The target is primosomal replication protein N from Ectothiorhodospiraceae: MTTTASRGRSASPASGARRRPATTPDGAGVDGEAENRVRLTGVLVDPPMVRHSPAGVPIARCLLEHDSEQAEAGVPRAIRFRVGVRAAGEAAAGVLAELAAGSRIRVTGFLVRSRQRGVETDPIIISASRIERLEPESSRN

The starting design is a 73-residue minibinder: QNFEEEPIDIYDLFWDYGEKLKDLSPEELLKLYEEMYEYGKKYAYDVSEELLEKYFGEQIEKVKEEIEKEKKQ

Computed backbone of the complex, before any changes:
Amino acid sequence: MTTTASRGRSASPASGARRRPATTPDGAGVDGEAENRVRLTGVLVDPPMVRHSPAGVPIARCLLEHDSEQAEAGVPRAIRFRVGVRAAGEAAAGVLAELAAGSRIRVTGFLVRSRQRGVETDPIIISASRIERLEPESSRN
Amino acid sequence: QNFEEEPIDIYDLFWDYGEKLKDLSPEELLKLYEEMYEYGKKYAYDVSEELLEKYFGEQIEKVKEEIEKEKKQ
């Protein structure tokens, strides 16, 4: 980004003396002070749905159920919720698309507002950079 | 301004149109791609105009070429 791109009407390129690395894989912002990173485990509620962009890039979506025990002000609390997950591209969407309902996963990514039909308020969802399948918790039986 | 002009993420735009793109004639497809492109220019908050042209420009040109080829036959 710091390399100046002319806006079709500029005769002079802006200085590109300050260069910044591309956004990190974990969704960190380019300015270094903006952070937006999530890592969450959960279980798929339903089979993931898949659609494709005009260029054929896969986009997968699913609903992830999280259940954990968290300390808040020193008091343990049961924390349970469902959150939407979206993945784009063969690496993340391809992994997600292969999973069935009940699969346990770890999602790494960032939060985005998602404009969805049929809801009164746009939900916050996770845009996944990485999806890892985990062993079921009951595998020790 | 009202809530109807709320910005959209480019992947939500792709998602919303994903089923509509199936089984269209080249002319219908061109119209829909141009609609998506114009909608993206106006409301997509997460992509530059250059990236938006990358997402749609090649696809639109391919469809225009297909339409012209069919007209010559």
């Amino acid at each position: 980004m710091t390399t100046t791109a002319s806006r079709g009407r500029s005769a002079s390129p802006a200085s590109g003396a300050r260069r910044r690395p591309a956004t990190t894989p974990d969704g960190a912002g380019v300015d270094g002070e903006a952070e937006n990173r999530v890592r969450l485990t959960g279980v798929l509620v339903d089979p993931p749905m898949v659609r494709h962009s005009p260029a054929g890039v896969p986009i997968a979506r699913c609903l992830l159920e999280h259940d954990s025990e968290q300390a808040e002000a020193g008091v343990p609390r049961a924390i349970r919720f469902r959150v939407g997950v979206r993945a784009a591209g063969e690496a993340a969407a391809g992994v997600l698309a292969e999973l069935a309902a009940g699969s346990r996963i770890r999602v790494t990514g960032f939060l985005v507002r998602s404009r969805q039909r049929g809801v009164e308020t746009d939900p916050i969802i996770i845009s996944a950079s990485r999806i890892e399948r985990l062993e079921p918790e009951s595998s020790r039986n | 301004q009202n809530f109807e002009e709320e910005p959209i993420d480019i992947y939500d735009l792709f998602w919303d149109y994903g089923e509509k793109l199936k089984d269209l004639s080249p002319e219908e497809l061109l119209k829909l791609y141009e609609e998506m492109y114009e909608y993206g220019k106006k409301y997509a908050y997460d992509v530059s105009e250059e990236l938006l042209e990358k997402y749609f420009g090649e696809q639109i040109e391919k469809v225009k070429e297909e339409i012209e080829k069919e007209k010559k036959q």

The site spans several target strands and their adjoining loops. Target Met49, Val50, Pro54 and Ile59 offer nonpolar surface, while Arg51, Arg61, Arg86, Arg113, Arg115 and Arg117 make the region strongly basic. The binder meets it with its N-terminal loop and first helix, and its other two helices reach target Pro54. All structures and binding effects described here are computed, and none has been measured.

Round 1 makes Glu19→Lys/Leu21→Tyr in the binder's first helix, where Glu19 rests against target Arg51 and Leu21 against target Pro54. In the prediction, the pair appears to be neutral, so the starting design remains the current lead. The binder shifts, and Tyr21 hydrogen-bonds to the backbone of target His52, while Lys19 puts a positive charge beside Arg51. A gain and a repulsion may cancel.

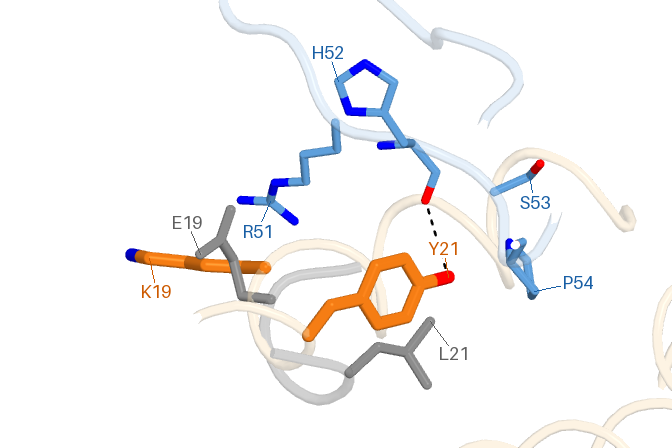
Glu19→Lys/Leu21→Tyr near target Arg51, His52, Ser53 and Pro54, with old side chains gray, new ones orange and target residues blue. Dashes in these pictures mark polar contacts in a single prediction; some don't hold up in repeat predictions, and the text doesn't count them.

Round 2 tries Asp9→Ser/Asp12→Glu. Both binder aspartates form salt bridges with target Arg86, and Asp12 also engages target Arg61, Ser114 and the Arg115 backbone. The variant's predicted affinity trails that of the current lead. No reliable binding geometry emerges. Removing one carboxylate and lengthening the other side chain plausibly disrupts the charge network, though the two effects cannot be separated.

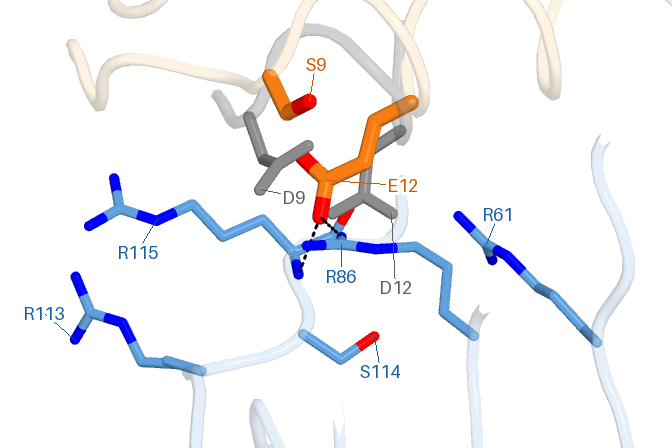
Asp9→Ser/Asp12→Glu with target Arg61, Arg86, Ser114 and Arg115.

Round 3 introduces Glu6→Phe in the binder's N-terminal loop, replacing a residue that pairs with target Arg113 and makes a backbone hydrogen bond to Arg115. The mutation is predicted to be detrimental to binding relative to the current lead. Phe6 only grazes those arginines, the binder moves, and its Tyr39 loses a hydrogen bond to Arg115. The ring apparently offers little in return for the lost salt bridge.

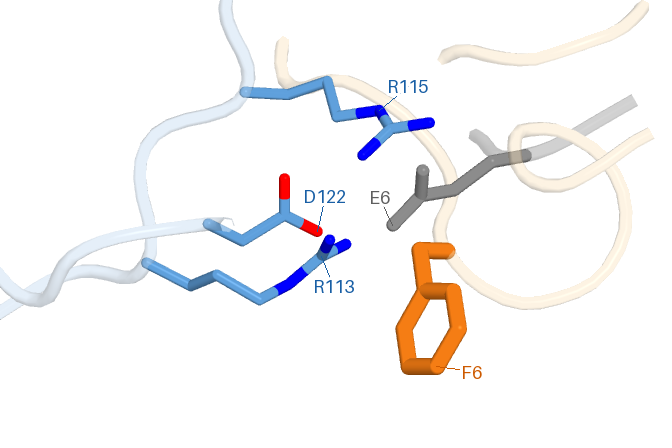
Glu6→Phe beside target Arg113, Arg115 and Asp122.

Round 4 makes Trp15→Tyr in the first helix. The tryptophan lies across target Met49, Val50, Arg51, Ile59 and Arg61, with a backbone hydrogen bond to Arg51. With tyrosine there, computed binding is down against the current lead. The variant cannot be placed with confidence, perhaps because the smaller ring covers too little of this broad strand surface.

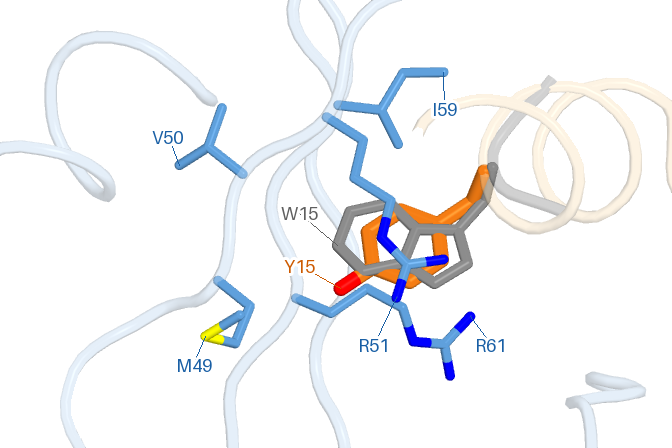
Trp15→Tyr over target Met49, Val50, Arg51, Ile59 and Arg61.

Round 5 combines Asp16→Trp/Ala44→Val. Binder Asp16, in the first helix, only brushes target Arg51, and Ala44, in a loop, has no lasting target contact. Should the binder carry both, its affinity is expected to rise, and this variant becomes the current lead. Trp16 lies against target Arg115 and Arg117 and hydrogen-bonds to the Arg115 backbone. As the binder resettles, its Tyr55 gains contact with target Pro54 and Ala55, while its Tyr39 releases Arg115. An indole generally packs well against arginine, but either mutation could be responsible.

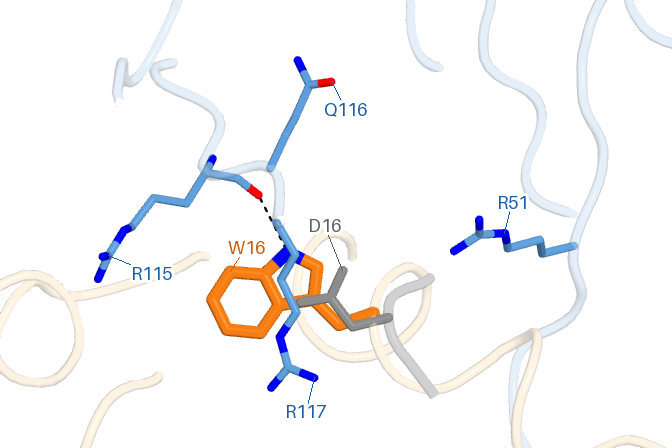
Asp16→Trp with target Arg51, Arg115, Gln116 and Arg117.

Round 6 tests Tyr33→Arg in the second helix, where the tyrosine leans on target Pro54. According to the calculation, this appears to compromise binding severely. Arg33 still touches Pro54 and even hydrogen-bonds to its backbone, but binder Tyr55 loses its packing there. The likely costs are the missing aromatic ring and an added positive charge facing a basic target.

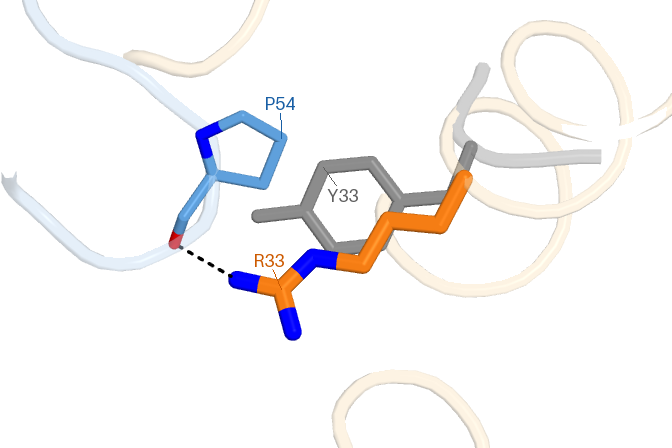
Tyr33→Arg beside target Pro54.

Round 7 makes Phe14→Tyr/Glu19→Tyr in the first helix. Phe14 sits against target Ser53, Pro54 and Ile59, and Glu19 now forms a salt bridge with target Arg51. The modelled affinity falls short of the current lead's. Both tyrosines keep the local packing, but the salt bridge goes, and binder Leu21 and Tyr55 come away from Pro54. The lost charge, or an extra hydroxyl crowding that nonpolar cluster, could explain it.

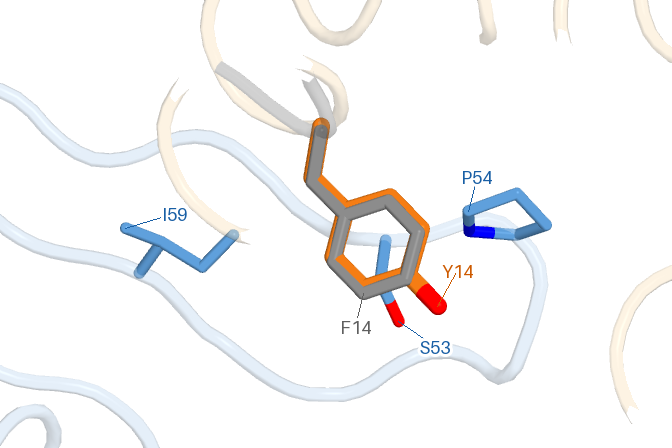
Phe14→Tyr against target Ser53, Pro54 and Ile59.

Round 8 applies Phe14→Asn/Tyr33→Leu, replacing two binder rings that both contact target Pro54. The pair is predicted to be strongly detrimental relative to the current lead. The complex has no dependable arrangement, which suggests that the smaller side chains no longer enclose the proline, although neither mutation is isolated.

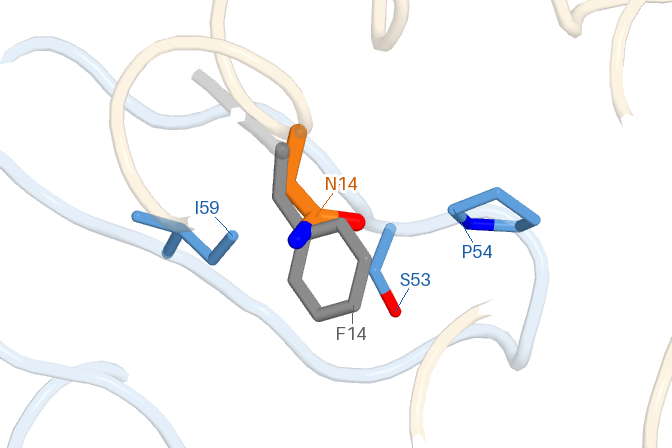
Phe14→Asn with target Ser53, Pro54 and Ile59.

Round 9 brings Pro7→Glu/Tyr11→Ile. Binder Pro7 makes a backbone hydrogen bond to target Arg113, and Tyr11, in the first helix, covers target Ile59, Arg86 and Ala88. With both mutations, predicted binding is up, and the variant becomes the current lead. Ile11 keeps Ile59 and Arg86, while Glu7 only skims target Arg113 and Arg115. These contacts do not explain the gain, though extra negative charge near the arginines may help.

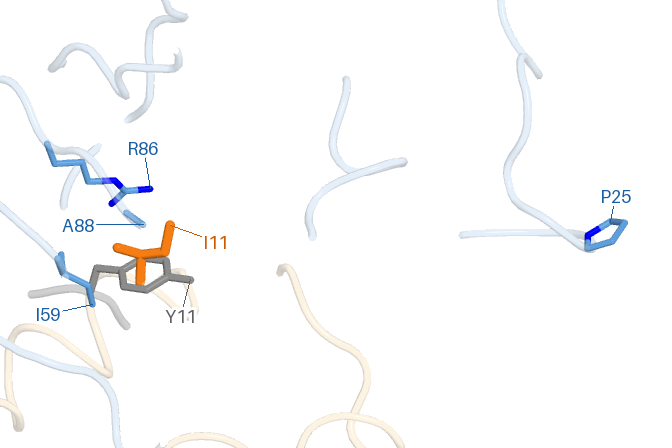
Tyr11→Ile with target Ile59, Arg86 and Ala88.

Round 10 tries Glu5→Phe/Phe14→Asp. Binder Glu5 lightly touches target Arg115, while Phe14 occupies the target's Ser53, Pro54 and Ile59 patch. If the binder carries these mutations, its computed affinity falls far below the current lead's. No trustworthy placement is found. A carboxylate on that largely nonpolar patch is the likelier cause, but Phe5 may contribute.

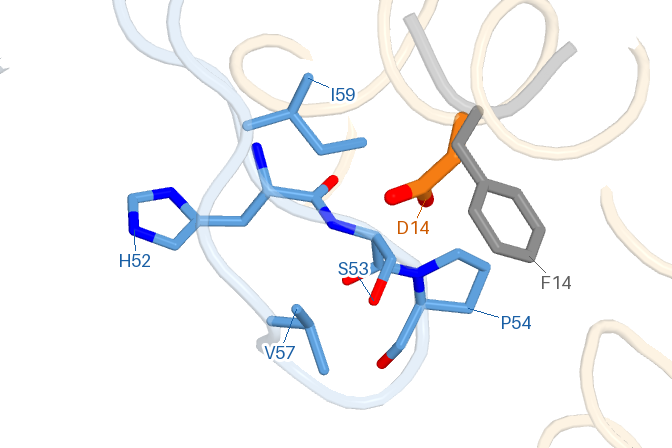
Phe14→Asp, overlaid on the earlier design's pose, near target Ser53, Pro54, Val57 and Ile59.

Round 11 makes Asp9→Val alone, at the binder loop position that pairs with target Arg86. In the model, this appears to weaken binding greatly. The bound geometry becomes uncertain. Valine cannot form the salt bridge, and it may also be a poor fit just ahead of the first helix.

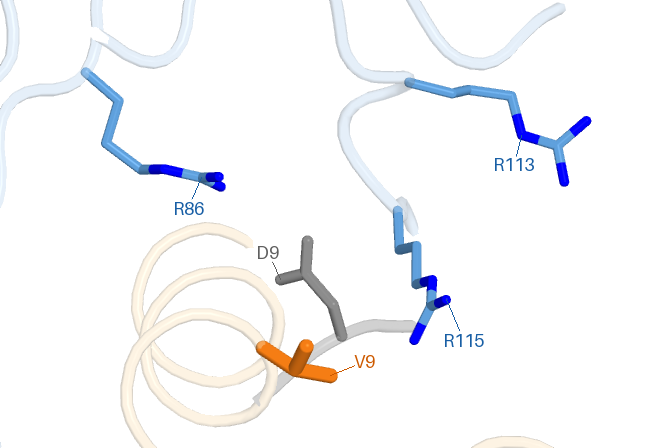
Asp9→Val near target Arg86, Arg113 and Arg115.

Round 12 restores a starting residue with Trp16→Asp, removing the indole that lies along target Arg115, Gln116 and Arg117. The predicted affinity about equals that of the current lead, which keeps Trp16. Asp16 contacts only Arg117, where its charge may compensate for lost packing. The tryptophan thus seems dispensable in this background, so it should not be assumed to explain round 5.

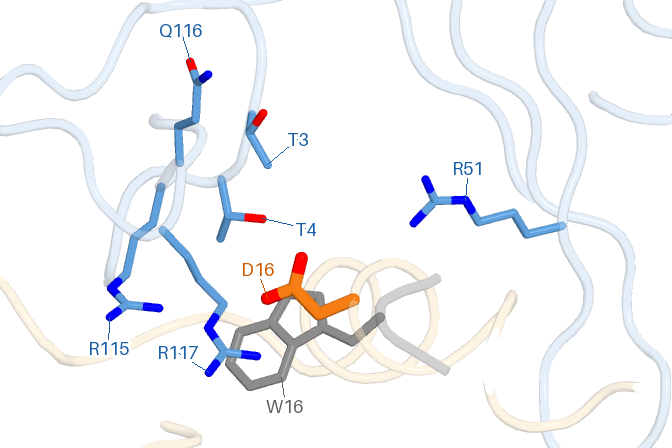
Trp16→Asp with target Arg51, Arg115, Gln116 and Arg117.

Round 13 tests Asp9→Ser by itself, again replacing the binder's salt-bridge partner for target Arg86. Relative to the current lead, it is expected to be highly detrimental to binding. Ser9 still hydrogen-bonds to Arg86. Since polar serine and nonpolar valine both fare badly, the negative charge is probably what this position needs.

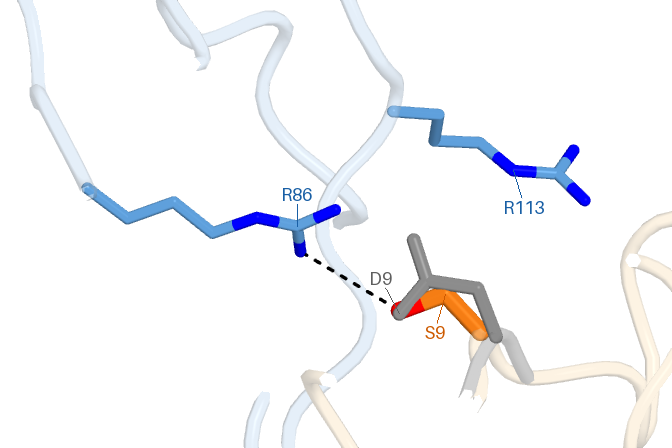
Asp9→Ser beside target Arg86 and Arg113.

Round 14 pairs Glu7→Asp/Tyr33→Phe. Binder Glu7 has only glancing contact with target Arg113 and Arg115, and Tyr33 rests on target Pro54. Modelled binding is essentially flat, and the current lead stays. In a shifted pose, Asp7 makes backbone hydrogen bonds to both arginines, and Phe33 keeps the proline contact. This suggests that the ring at position 33 matters more than its hydroxyl.

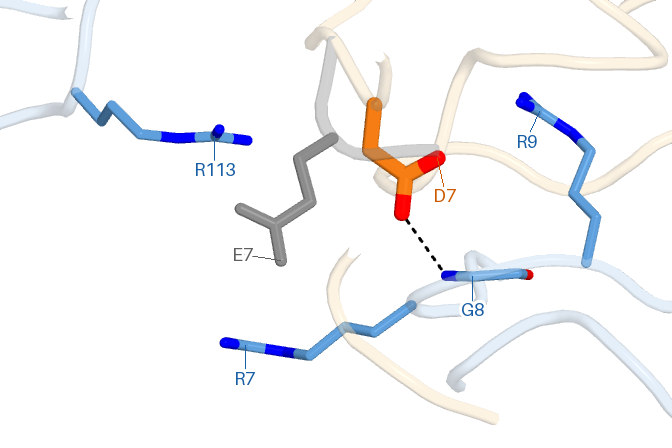
Glu7→Asp near target Arg7, Gly8, Arg9 and Arg113, with the old binder overlaid on the new pose.

Round 15 makes Ile10→Val/Val47→Thr, in the binder's first helix and a loop respectively, where neither residue steadily touches the target. Should the binder carry them, its affinity is predicted to fall below the current lead's. The replacements make no steady contact either, so the interface offers no explanation. Weaker packing within the binder is one possibility.

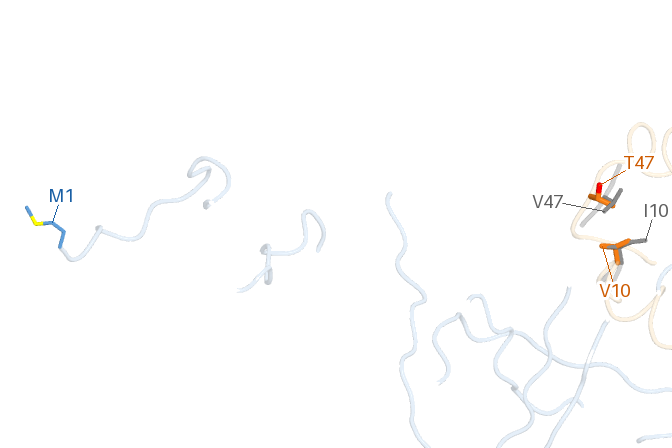
Ile10→Val/Val47→Thr with target Met1.

Round 16 introduces Leu51→Asp in the binder's third helix, at a position without persistent target contact. By the prediction, it appears to boost binding, and the variant becomes the current lead. Asp51 also stays clear of the target, so direct contacts do not account for the gain. Longer-range attraction to the basic site is a plausible reason.

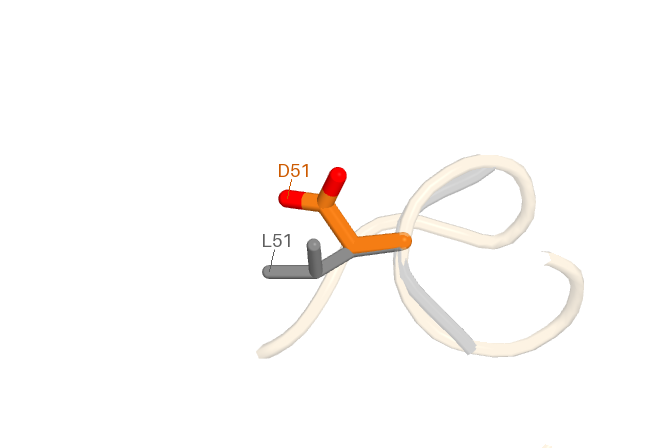
Leu51→Asp, with the old binder overlaid on the new pose and no target residue near enough to draw.

Round 17 tries Glu7→Leu in the N-terminal loop, where Glu7 now makes a backbone hydrogen bond to target Arg113. The computed affinity trails the current lead's by a wide margin, and the binder has no well-defined position. Proline, glutamate and aspartate are all accommodated here, so lost charge may be only part of the reason. Leucine may also favor a different loop shape.

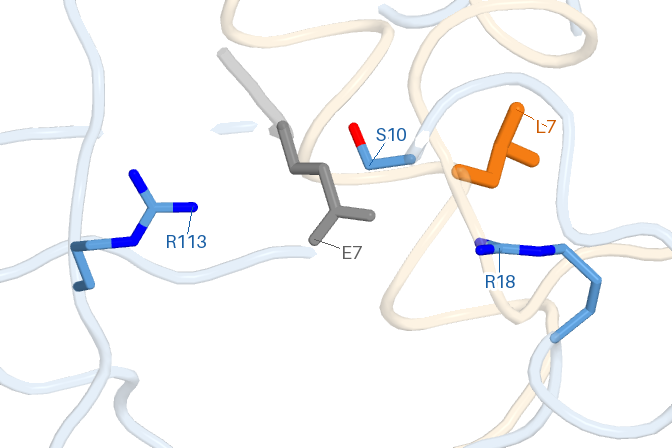
Glu7→Leu, overlaid on the earlier design's pose, with target Ser10, Arg18 and Arg113.

Round 18 makes Asp12→Glu/Trp16→Ile in the first helix. Asp12 bridges target Arg61 and Arg86, Trp16 lines target Arg115 through Arg117, and both hydrogen-bond to the Arg115 backbone. The pair is predicted to be very damaging relative to the current lead. The binder shifts, Glu12 retains only Arg61, and Ile16 scarcely reaches target Arg51. Because position 16 tolerates aspartate, suspicion falls on the longer acid at position 12, although isoleucine may carry its own cost.

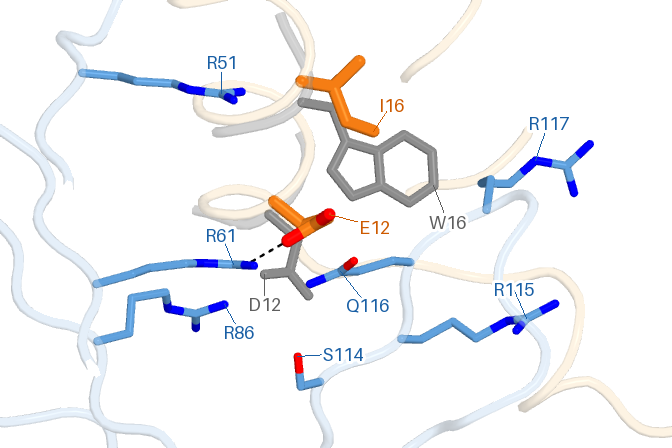
Asp12→Glu/Trp16→Ile with target Arg51, Arg61, Arg86, Arg115 and Arg117.

The best design overall comes from round 16, carries Pro7→Glu/Tyr11→Ile/Asp16→Trp/Ala44→Val/Leu51→Asp, and is predicted to bind far better than the start, with a confidently modelled interface: QNFEEEEIDIIDLFWWYGEKLKDLSPEELLKLYEEMYEYGKKYVYDVSEEDLEKYFGEQIEKVKEEIEKEKKQ

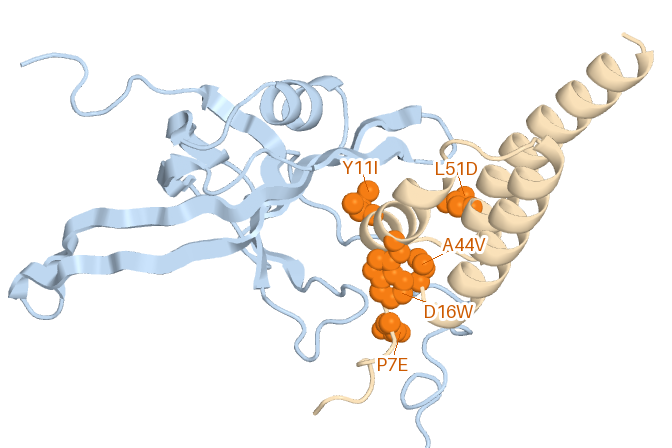
The final complex, with the target pale blue, the binder pale orange and side chains that differ from the start as orange spheres.

The predictions favor a binder that meets this target's arginines with well-placed acids and covers its nonpolar patches with aromatic rings. Binder Asp9, paired with target Arg86, is the clearest requirement. Binder Asp12 reaches both Arg61 and Arg86, and both variants with glutamate there lose ground, though each carries a second mutation. Acids also suit binder positions 6, 7 and 51, even where they form no salt bridge in the final model.

Among the rings, the predictions favor tryptophan at binder position 15, over the target strands around Met49 and Ile59. Target Pro54 is best surrounded by binder Phe14 and a tyrosine or phenylalanine at position 33, supported by Leu21, Met36, Tyr55 and Gln59. The evidence for Phe14 comes only from paired mutations. Binder position 11 accepts isoleucine, and position 16 takes either tryptophan or aspartate. Binder Val44 and Tyr45 make backbone hydrogen bonds to target Arg18 in the final model, but their contribution is untested.

The changes to avoid are neutralizing binder Asp9, shrinking Trp15, making position 14 polar, putting arginine at 33, and placing bulky nonpolar side chains at 6 or 7. In these predictions, a new hydrogen bond does not repay the lost salt bridge at position 9 or the lost ring at position 33.